# Design review: a minibinder against a bacterial thioesterase family protein

Target, a bacterial thioesterase family protein or one domain of it: MTEALKAGITHEMERETDEEMSAQKVFPHVPNVYATRVMVGHMEEVCAELVLPHLGEGEQTVGIGMKFTHSAATPLGMKVRYSAKLVEVDGRKLTFEVEGFDEVDKIGESTHQRFIINAEKFNSSVAKKAAKAAS

Starting binder, 68 residues: VSIALALALSFVEWLRRQPSFRLFSPSPYASVTPNDDGGATIEIRWGDMNDPDYMRLLRGEDDDDDDD

Predicted starting complex, target first:
Amino acid sequence: MTEALKAGITHEMERETDEEMSAQKVFPHVPNVYATRVMVGHMEEVCAELVLPHLGEGEQTVGIGMKFTHSAATPLGMKVRYSAKLVEVDGRKLTFEVEGFDEVDKIGESTHQRFIINAEKFNSSVAKKAAKAAS
Amino acid sequence: VSIALALALSFVEWLRRQPSFRLFSPSPYASVTPNDDGGATIEIRWGDMNDPDYMRLLRGEDDDDDDD
């Protein structure tokens, strides 16, 4: 963590949506609209992008929790945009607030927690755990 | 409305099937609560911060003694 990683910093992100982002890619019996799984990934991404320039070498973040709303359906092809604010820094634990919009409505908001990790050590530990579960 | 709730329920079902969701902690969870406005509130915890094995994973600590 660097000196610039302080509560109050913000980031905005815009993404075009396409058919790969459809809820029907996983469940054929749901509407053909922008999926909640993709919204969660985008909310994680805007938070990760916010902090990435302020992390030390070899550091990343991983998500540890999120409480969020998905409040409106978005037709595929619409743009979505997300605004994130870092609201708390507690050691390596980071808390964010996020708002999301499509071209018409507010589509969601979240409180999201991420943890600063050493990427090499974390990936090694996950690989060891995955190999053990497979045996 | 019902579309947002259906999307949220589908997401939680999908999330619970992911190997990574079960791999990091013995007690991950996800929940869906319908809102009065027709939307849904979803809560996810990928692991329990009180679980020392989860915290060792996040910190990148190997608890095998043979690394020393």
């Amino acid at each position: 963590m660097t000196e610039a990683l302080k509560a109050g910093i913000t980031h905005e992100m815009e993404r075009e949506t396409d058919e790969e982002m459809s809820a029907q890619k996983v469940f054929p019996h749901v509407p053909n609209v922008y999926a909640t799984r993709v919204m969660v990934g985008h909310m994680e991404e805007v938070c990760a992008e916010l902090v990435l320039p302020h992390l030390g070498e070899g550091e990343q973040t991983v998500g540890i929790g999120m409480k969020f709303t998905h409040s409106a359906a978005t037709p595929l092809g619409m743009k979505v945009r997300y605004s994130a604010k870092l609201v708390e820094v507690d050691g390596r634990k980071l808390t964010f607030e996020v708002e999301g919009f499509d071209e018409v409505d507010k589509i969601g908001e979240s409180t999201h927690q991420r943890f600063i990790i050493n990427a090499e050590k974390f990936n090694s530990s996950v690989a060891k755990k995955a190999a053990k579960a497979a045996s | 409305v019902s579309i947002a709730l259906a999307l949220a329920l589908s997401f939680v079902e999908w999330l619970r099937r992911q190997p990574s969701f079960r791999l990091f902690s013995p007690s991950p969870y996800a929940s869906v609560t319908p809102n009065d406005d027709g939307g849904a509130t979803i809560e996810i915890r990928w692991g329990d911060m009180n679980d020392p094995d989860y915290m060792r994973l996040l910190r990148g600590e190997d608890d095998d003694d043979d690394d020393d």

The starting binder met the target in three regions. Its first helix lay against target V26, F27, P31, V33 and the helix bearing T36, R37 and V40. Its second strand and the following loop paired through backbone hydrogen bonds with the target strand from I64 to H70. Its second and third helices, with nearby loops, reached target F115 and the helical stretch from F122 to A130.

All structures and binding outcomes here were computed, and none was tested by experiment. Each variant was made from the parent sequence, meaning the best design up to that point, and replaced it only if predicted to bind better.

## T41E

Binder T41, on the second strand, rested against target K67. Changing it to glutamate left predicted affinity about the same, and the edit was not kept. E41 formed a salt bridge with K67, but other contacts disappeared, including the backbone hydrogen bond from binder A40 to target H70. These losses may have offset the new charge pair.

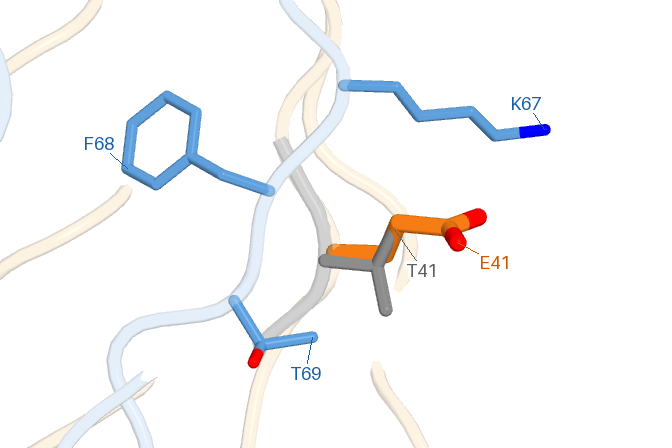
T41E beside target K67, F68 and T69, with the old side chain in gray, the new one in orange and target residues in blue. The close-ups each come from a single predicted structure, whose polar contacts are dashed; the text follows the consensus of the predictions, so the two can differ.

## I44T

On the same strand, threonine replaced binder I44, which shared a backbone hydrogen bond with target M66 and touched target F68. This variant was predicted to bind worse and was dropped. T44 kept the pairing and added a hydrogen bond to the M66 backbone, but it lost F68, and binder W46 also lost target G63. A smaller, polar side chain probably could not replace the hydrophobic cover that isoleucine gave the aromatic ring.

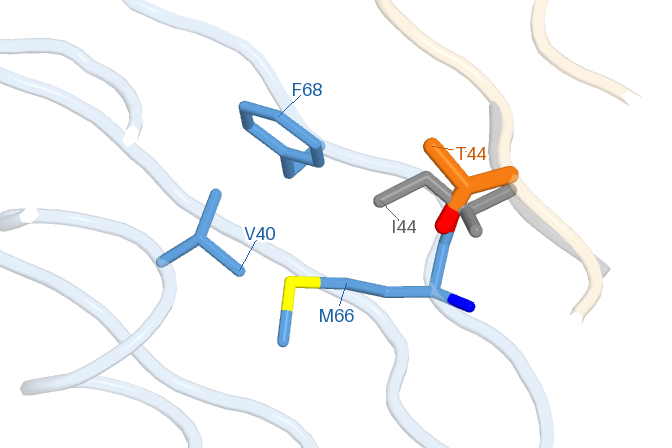
I44T with target V40, M66 and F68.

## A6Q

Binder A6, in the first helix, had no consistent contact with the target. With glutamine there, predicted affinity was higher, and the variant became the parent sequence. Q6 only grazed target P31, while binder L23 picked up target V126 elsewhere. These small changes did not explain the gain.

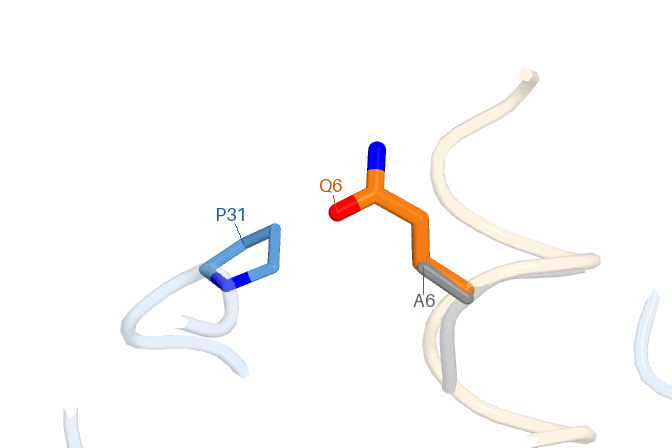
A6Q near target P31.

## R45W

Tryptophan replaced binder R45, a strand residue that just brushed target I64 and G65. Predicted binding was essentially unchanged, so arginine stayed. W45 lay more fully against I64 and G65 and reached target Q113. The ring's added surface may only have made up for the loss of a polar side chain that suited the spot.

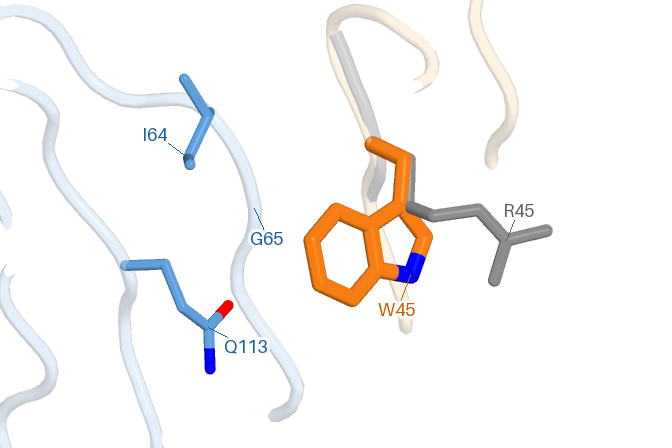
R45W with target I64, G65 and Q113.

## A4L

Binder A4, near the start of the first helix, touched target S71. The leucine variant was predicted to bind better and was carried forward. L4 spread across target H70, S71, A72 and A73, where the paired strand runs into a loop, and binder R17 regained its contact with target F27. The longer hydrophobic side chain likely filled space that alanine had left open.

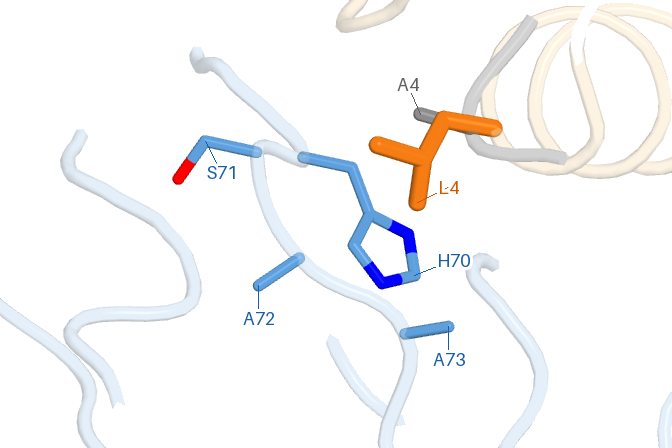
A4L with target H70, S71, A72 and A73.

## L57F

In the third helix, binder L57 sat against target F122 and S125. Phenylalanine made no clear difference to predicted affinity, and the parent sequence kept leucine. F57 extended to target V126 and K129 and made a backbone hydrogen bond with S125. Nearby, binder M49 gained target K93, and binder Y54 took over target I64 from binder L58. The larger ring seemed to rearrange this region without a net benefit.

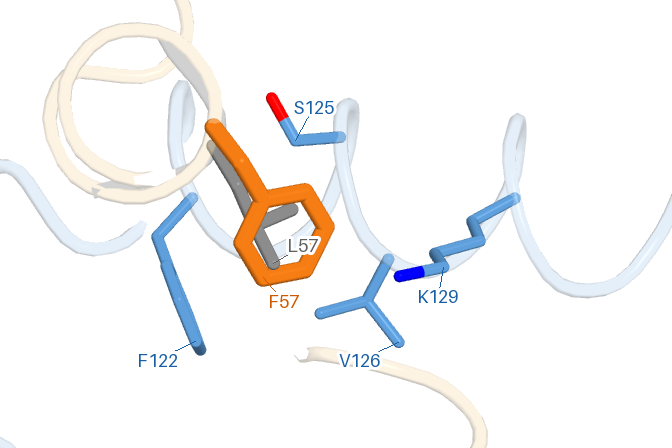
L57F with target F122, S125, V126 and K129.

## L23F

Binder L23, in the second helix, touched target V126, K129 and A130 and had a backbone hydrogen bond with K129. With phenylalanine in its place, the design was predicted to bind about as well, and the edit was set aside. F23 retained only the hydrogen bond, which suggested that the leucine's side-chain contacts contributed little.

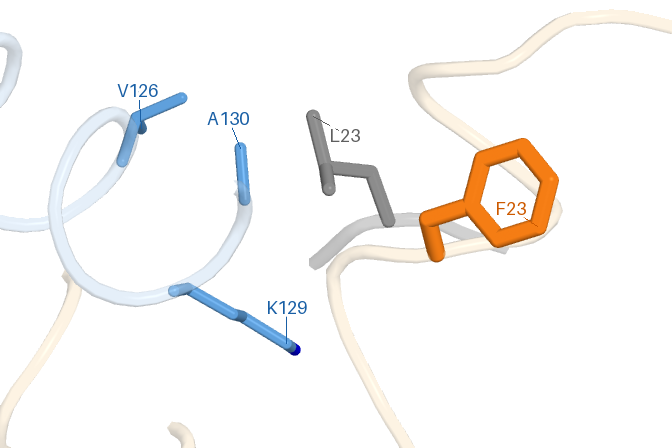
L23F with target V126, K129 and A130.

## A40V/M49E/L57F

This variant edited the binder's second strand, the following loop and the third helix. Binder A40 had paired with the backbone of target H70, M49 had touched target I64 and F115, and L57 had met target F122 and S125. Predicted affinity was higher, and all three edits entered the parent sequence.

V40 kept the pairing and also leaned against H70. E49 held I64, gave up F115 and formed a salt bridge with target K93. F57 again added target V126 and K129. Elsewhere, binder D62 gained a hydrogen bond to target S125, and the positive charges of binder R59 and target R92 were no longer close. Since L57F alone had been neutral, the gain probably involved the larger residue at 40, the charge pair at 49 or the edits in combination. None could be credited individually.

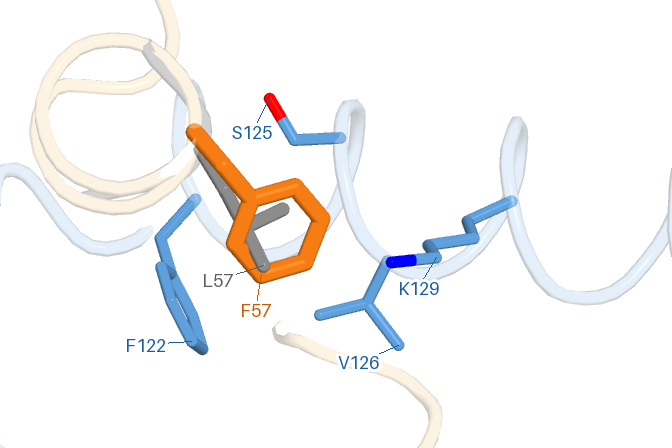
L57F, from the combined variant, with target F122, S125, V126 and K129.

## Q6I

Binder Q6, by now settled against target P31, was changed to isoleucine. Predicted affinity held level, and glutamine remained. I6 touched target V30 as well as P31, so extra hydrophobic contact with this loop appeared to be worth little.

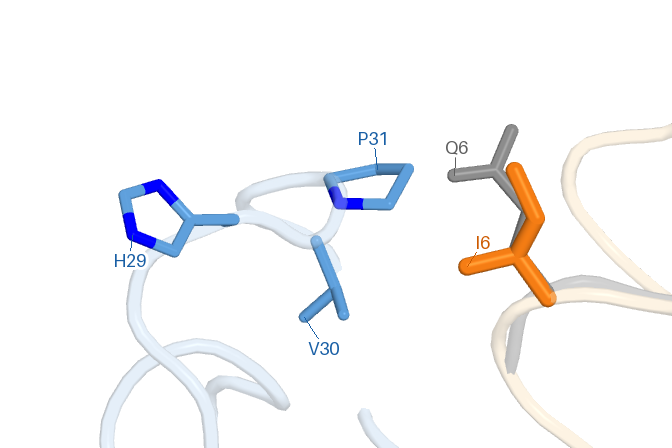
Q6I with target H29, V30 and P31.

## D62Y

Tyrosine replaced binder D62, which lay in the acidic tail and hydrogen-bonded to target S125. The variant was predicted to bind much like the parent sequence and was not adopted. Y62 made a backbone hydrogen bond with S125 and lay along target S125, K128, K129 and K132, while binder R59 lost target R92. Beside so many lysines, giving up a negative charge may have cancelled the value of broader contact.

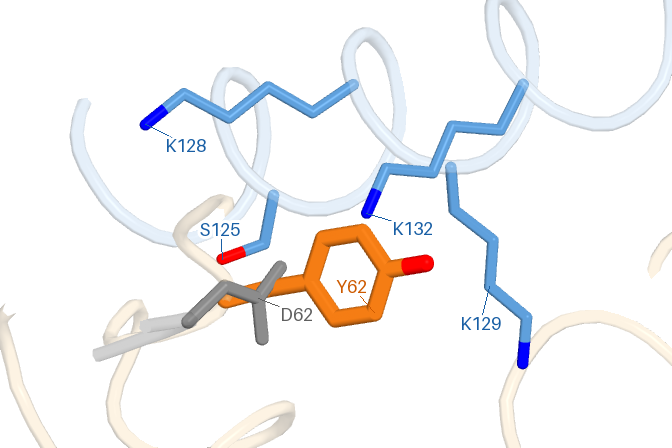
D62Y with target S125, K128, K129 and K132.

## R17A

Binder R17, one of the first-helix residues around target F27, was shortened to alanine. There was no appreciable change in predicted binding, and R17 was retained. A17 made no lasting target contact. Binder S10, E13 and W14 probably covered the F27 ring well enough without it.

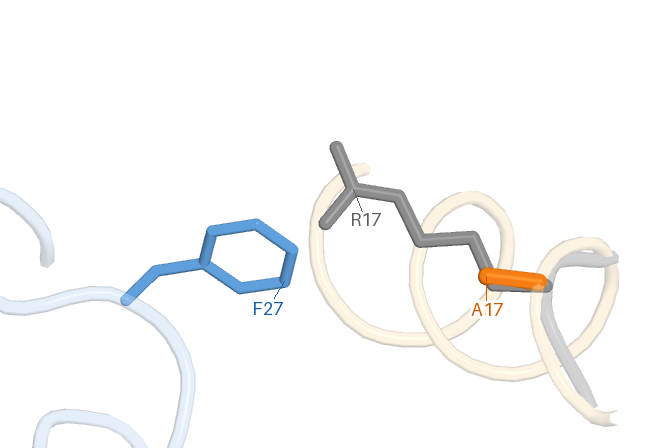
R17A near target F27.

## I3V/S27K/I42V

Before these edits, binder I3 touched target P31, and binder S27 sat in a loop with no regular target contact. Binder I42 both paired with and rested against target F68. Predicted affinity came out about equal, and none of the edits was kept. Both valines preserved the isoleucines' contacts, and K27 found no partner. Positions 3 and 42 seemed to tolerate a slightly smaller branched side chain.

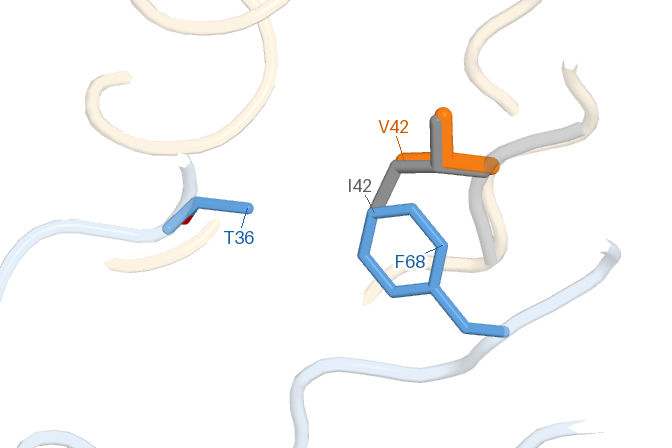
I42V with target T36 and F68.

## I3L

Binder I3, lying against target P31, was next changed to leucine. This variant was predicted to bind neither better nor worse, so isoleucine stayed. L3 kept P31 and added target A73. The exact shape of the aliphatic side chain apparently mattered little at this end of the helix.

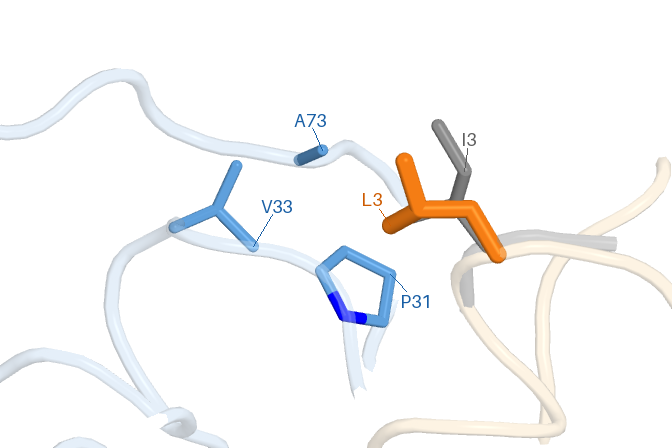
I3L with target P31, V33 and A73.

## F24M/T41E/I42V

Binder loop residue F24 touched target F122, while strand residues T41 and I42 met target K67 and F68, respectively. Editing them together gave similar predicted affinity, and the parent sequence stood. M24 and V42 kept the old contacts, and E41 again formed a salt bridge with K67. Binder V40 lost its side-chain contact with target H70, binder I44 lost F68, and contacts around target K129 shifted. As with T41E alone, losses along the strand may have balanced the salt bridge.

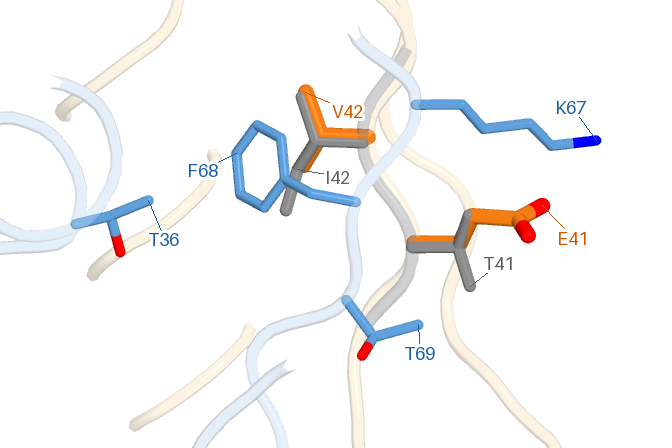
I42V and T41E with target T36, K67, F68 and T69.

## S10D/W14F/F57L

Binder S10 touched target F27, and W14 lay against target V26, F27 and R37. Binder F57 spanned target F122, S125, V126 and K129. With all three edited, predicted affinity was lower, and the variant was discarded.

D10 and F14 kept the same partners, but L57 no longer reached V126 or K129. Binder Q6 also lost target P31, although binder I3 and L23 gained contacts. Plausible costs included a charge beside the F27 ring, a smaller aromatic at 14 and shorter reach at 57. They could not be separated, and leucine and phenylalanine at 57 had been equivalent in an earlier parent sequence.

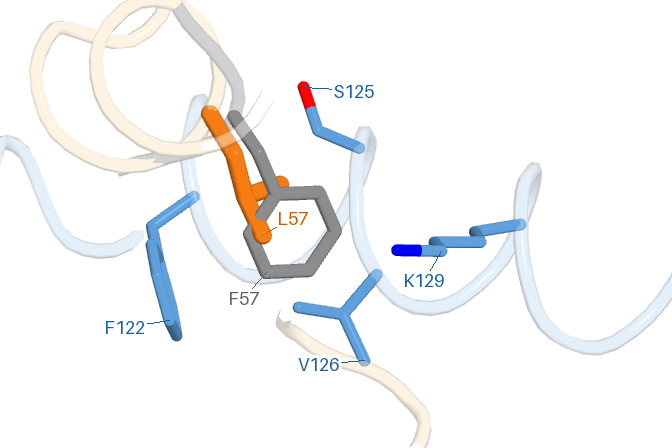
F57L with target F122, S125, V126 and K129.

## Q6R

Arginine replaced binder Q6 beside target P31. Predicted binding stayed about where it was, and the edit was not taken up. R6 kept P31 and hydrogen-bonded to the backbone of target H29, while binder I3 gained target V33 and A73. A hydrogen bond from such a flexible side chain may have offered little over one to water.

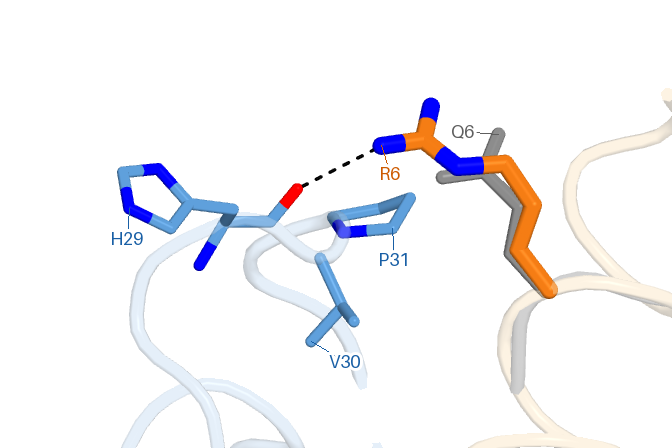
Q6R with target H29, V30 and P31.

## Q6A

This edit returned binder Q6, in contact with target P31, to the original alanine. The variant was predicted to bind comparably, and the parent sequence kept glutamine. A6 made only glancing contact with P31. The earlier advantage of glutamine may have depended on the sequence around it, since it was no longer evident after the later edits.

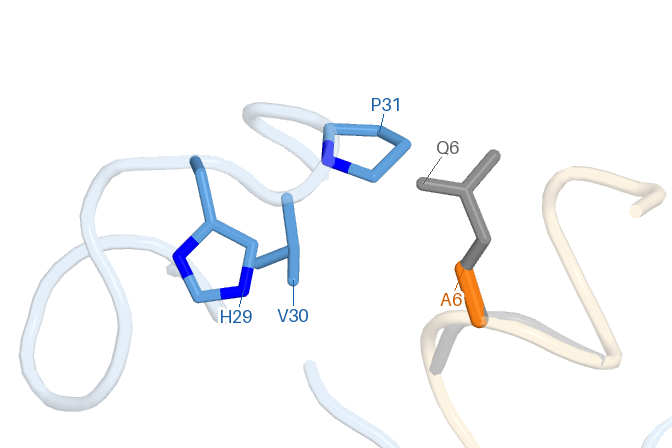
Q6A with target H29, V30 and P31.

## I44L

Binder I44, paired with target M66 and touching target F68, was changed to leucine. Predicted affinity was much the same, and isoleucine was kept. L44 preserved both interactions, amid scattered gains and losses elsewhere. Set beside I44T, this suggested that position 44 needed a hydrophobic side chain able to reach F68, with either branching pattern acceptable.

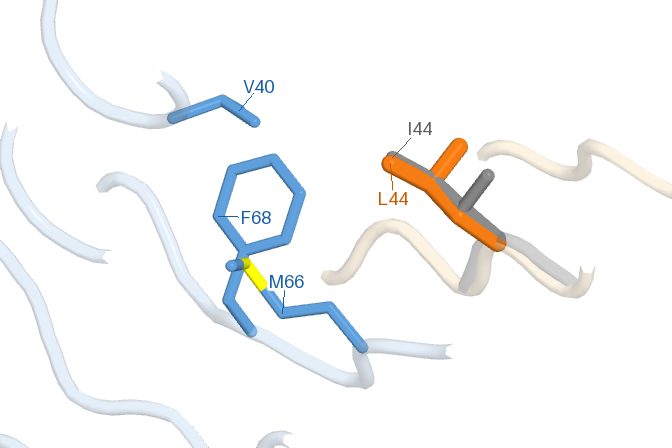
I44L with target V40, M66 and F68.

## E13F

Phenylalanine replaced binder E13, which bordered target F27 from the first helix. The edit had no clear effect on predicted binding and was left out. F13 still touched F27 alone, while binder E49 lost target I64 and the charge of binder R59 again came near target R92. Any benefit from pairing aromatic rings was probably small or offset by those shifts.

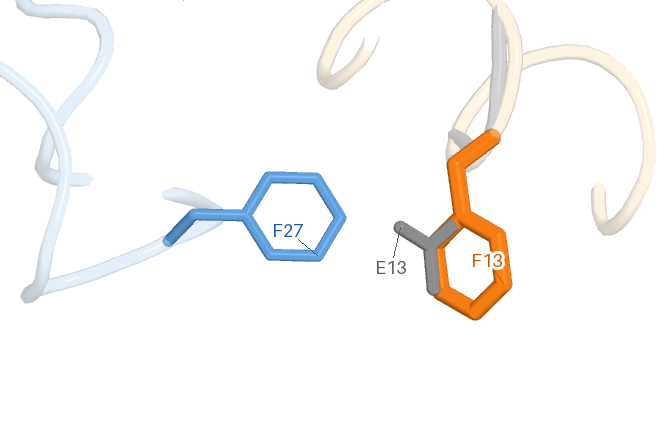
E13F near target F27.

## Final design: A4L/A6Q/A40V/M49E/L57F

The best design overall: VSILLQLALSFVEWLRRQPSFRLFSPSPYASVTPNDDGGVTIEIRWGDENDPDYMRFLRGEDDDDDDD

With these five edits, it was predicted to bind far better than the starting binder, and its interface was modelled with confidence.

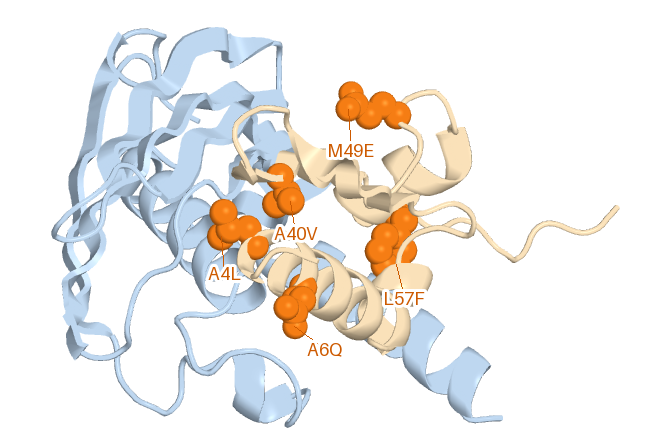
The final complex, with the target in pale blue, the binder in pale orange and the side chains that differ from the start as orange spheres.

## What this target wants from a binder

The predictions favored a binder strand paired with target M66, F68 and H70, continued by binder W46 against target I64. Aliphatic side chains at binder 42 and 44 covered target F68. The evidence was clearest at 44, where leucine was tolerated and threonine lowered predicted affinity.

In the first helix, the predictions favored leucine over alanine at binder 4, against target H70 to A73. Binder L7, F11 and W14 supplied a hydrophobic face toward target V26, F27, V33, R37 and F68, though none was edited alone. Binder M55 and L58, never edited, covered target F115. Valine at binder 40, glutamate at 49 near target K93 and phenylalanine at 57 along the target's last helix were favored as a set.

The predictions argued against a small polar residue at binder 44 and against the S10D/W14F/F57L combination. Binder positions 3, 13, 17, 23, 41, 45 and 62 accepted the edits tried without gain, as did position 6 in the later parent sequence. An added contact, hydrogen bond or salt bridge at these positions was not enough to raise predicted affinity.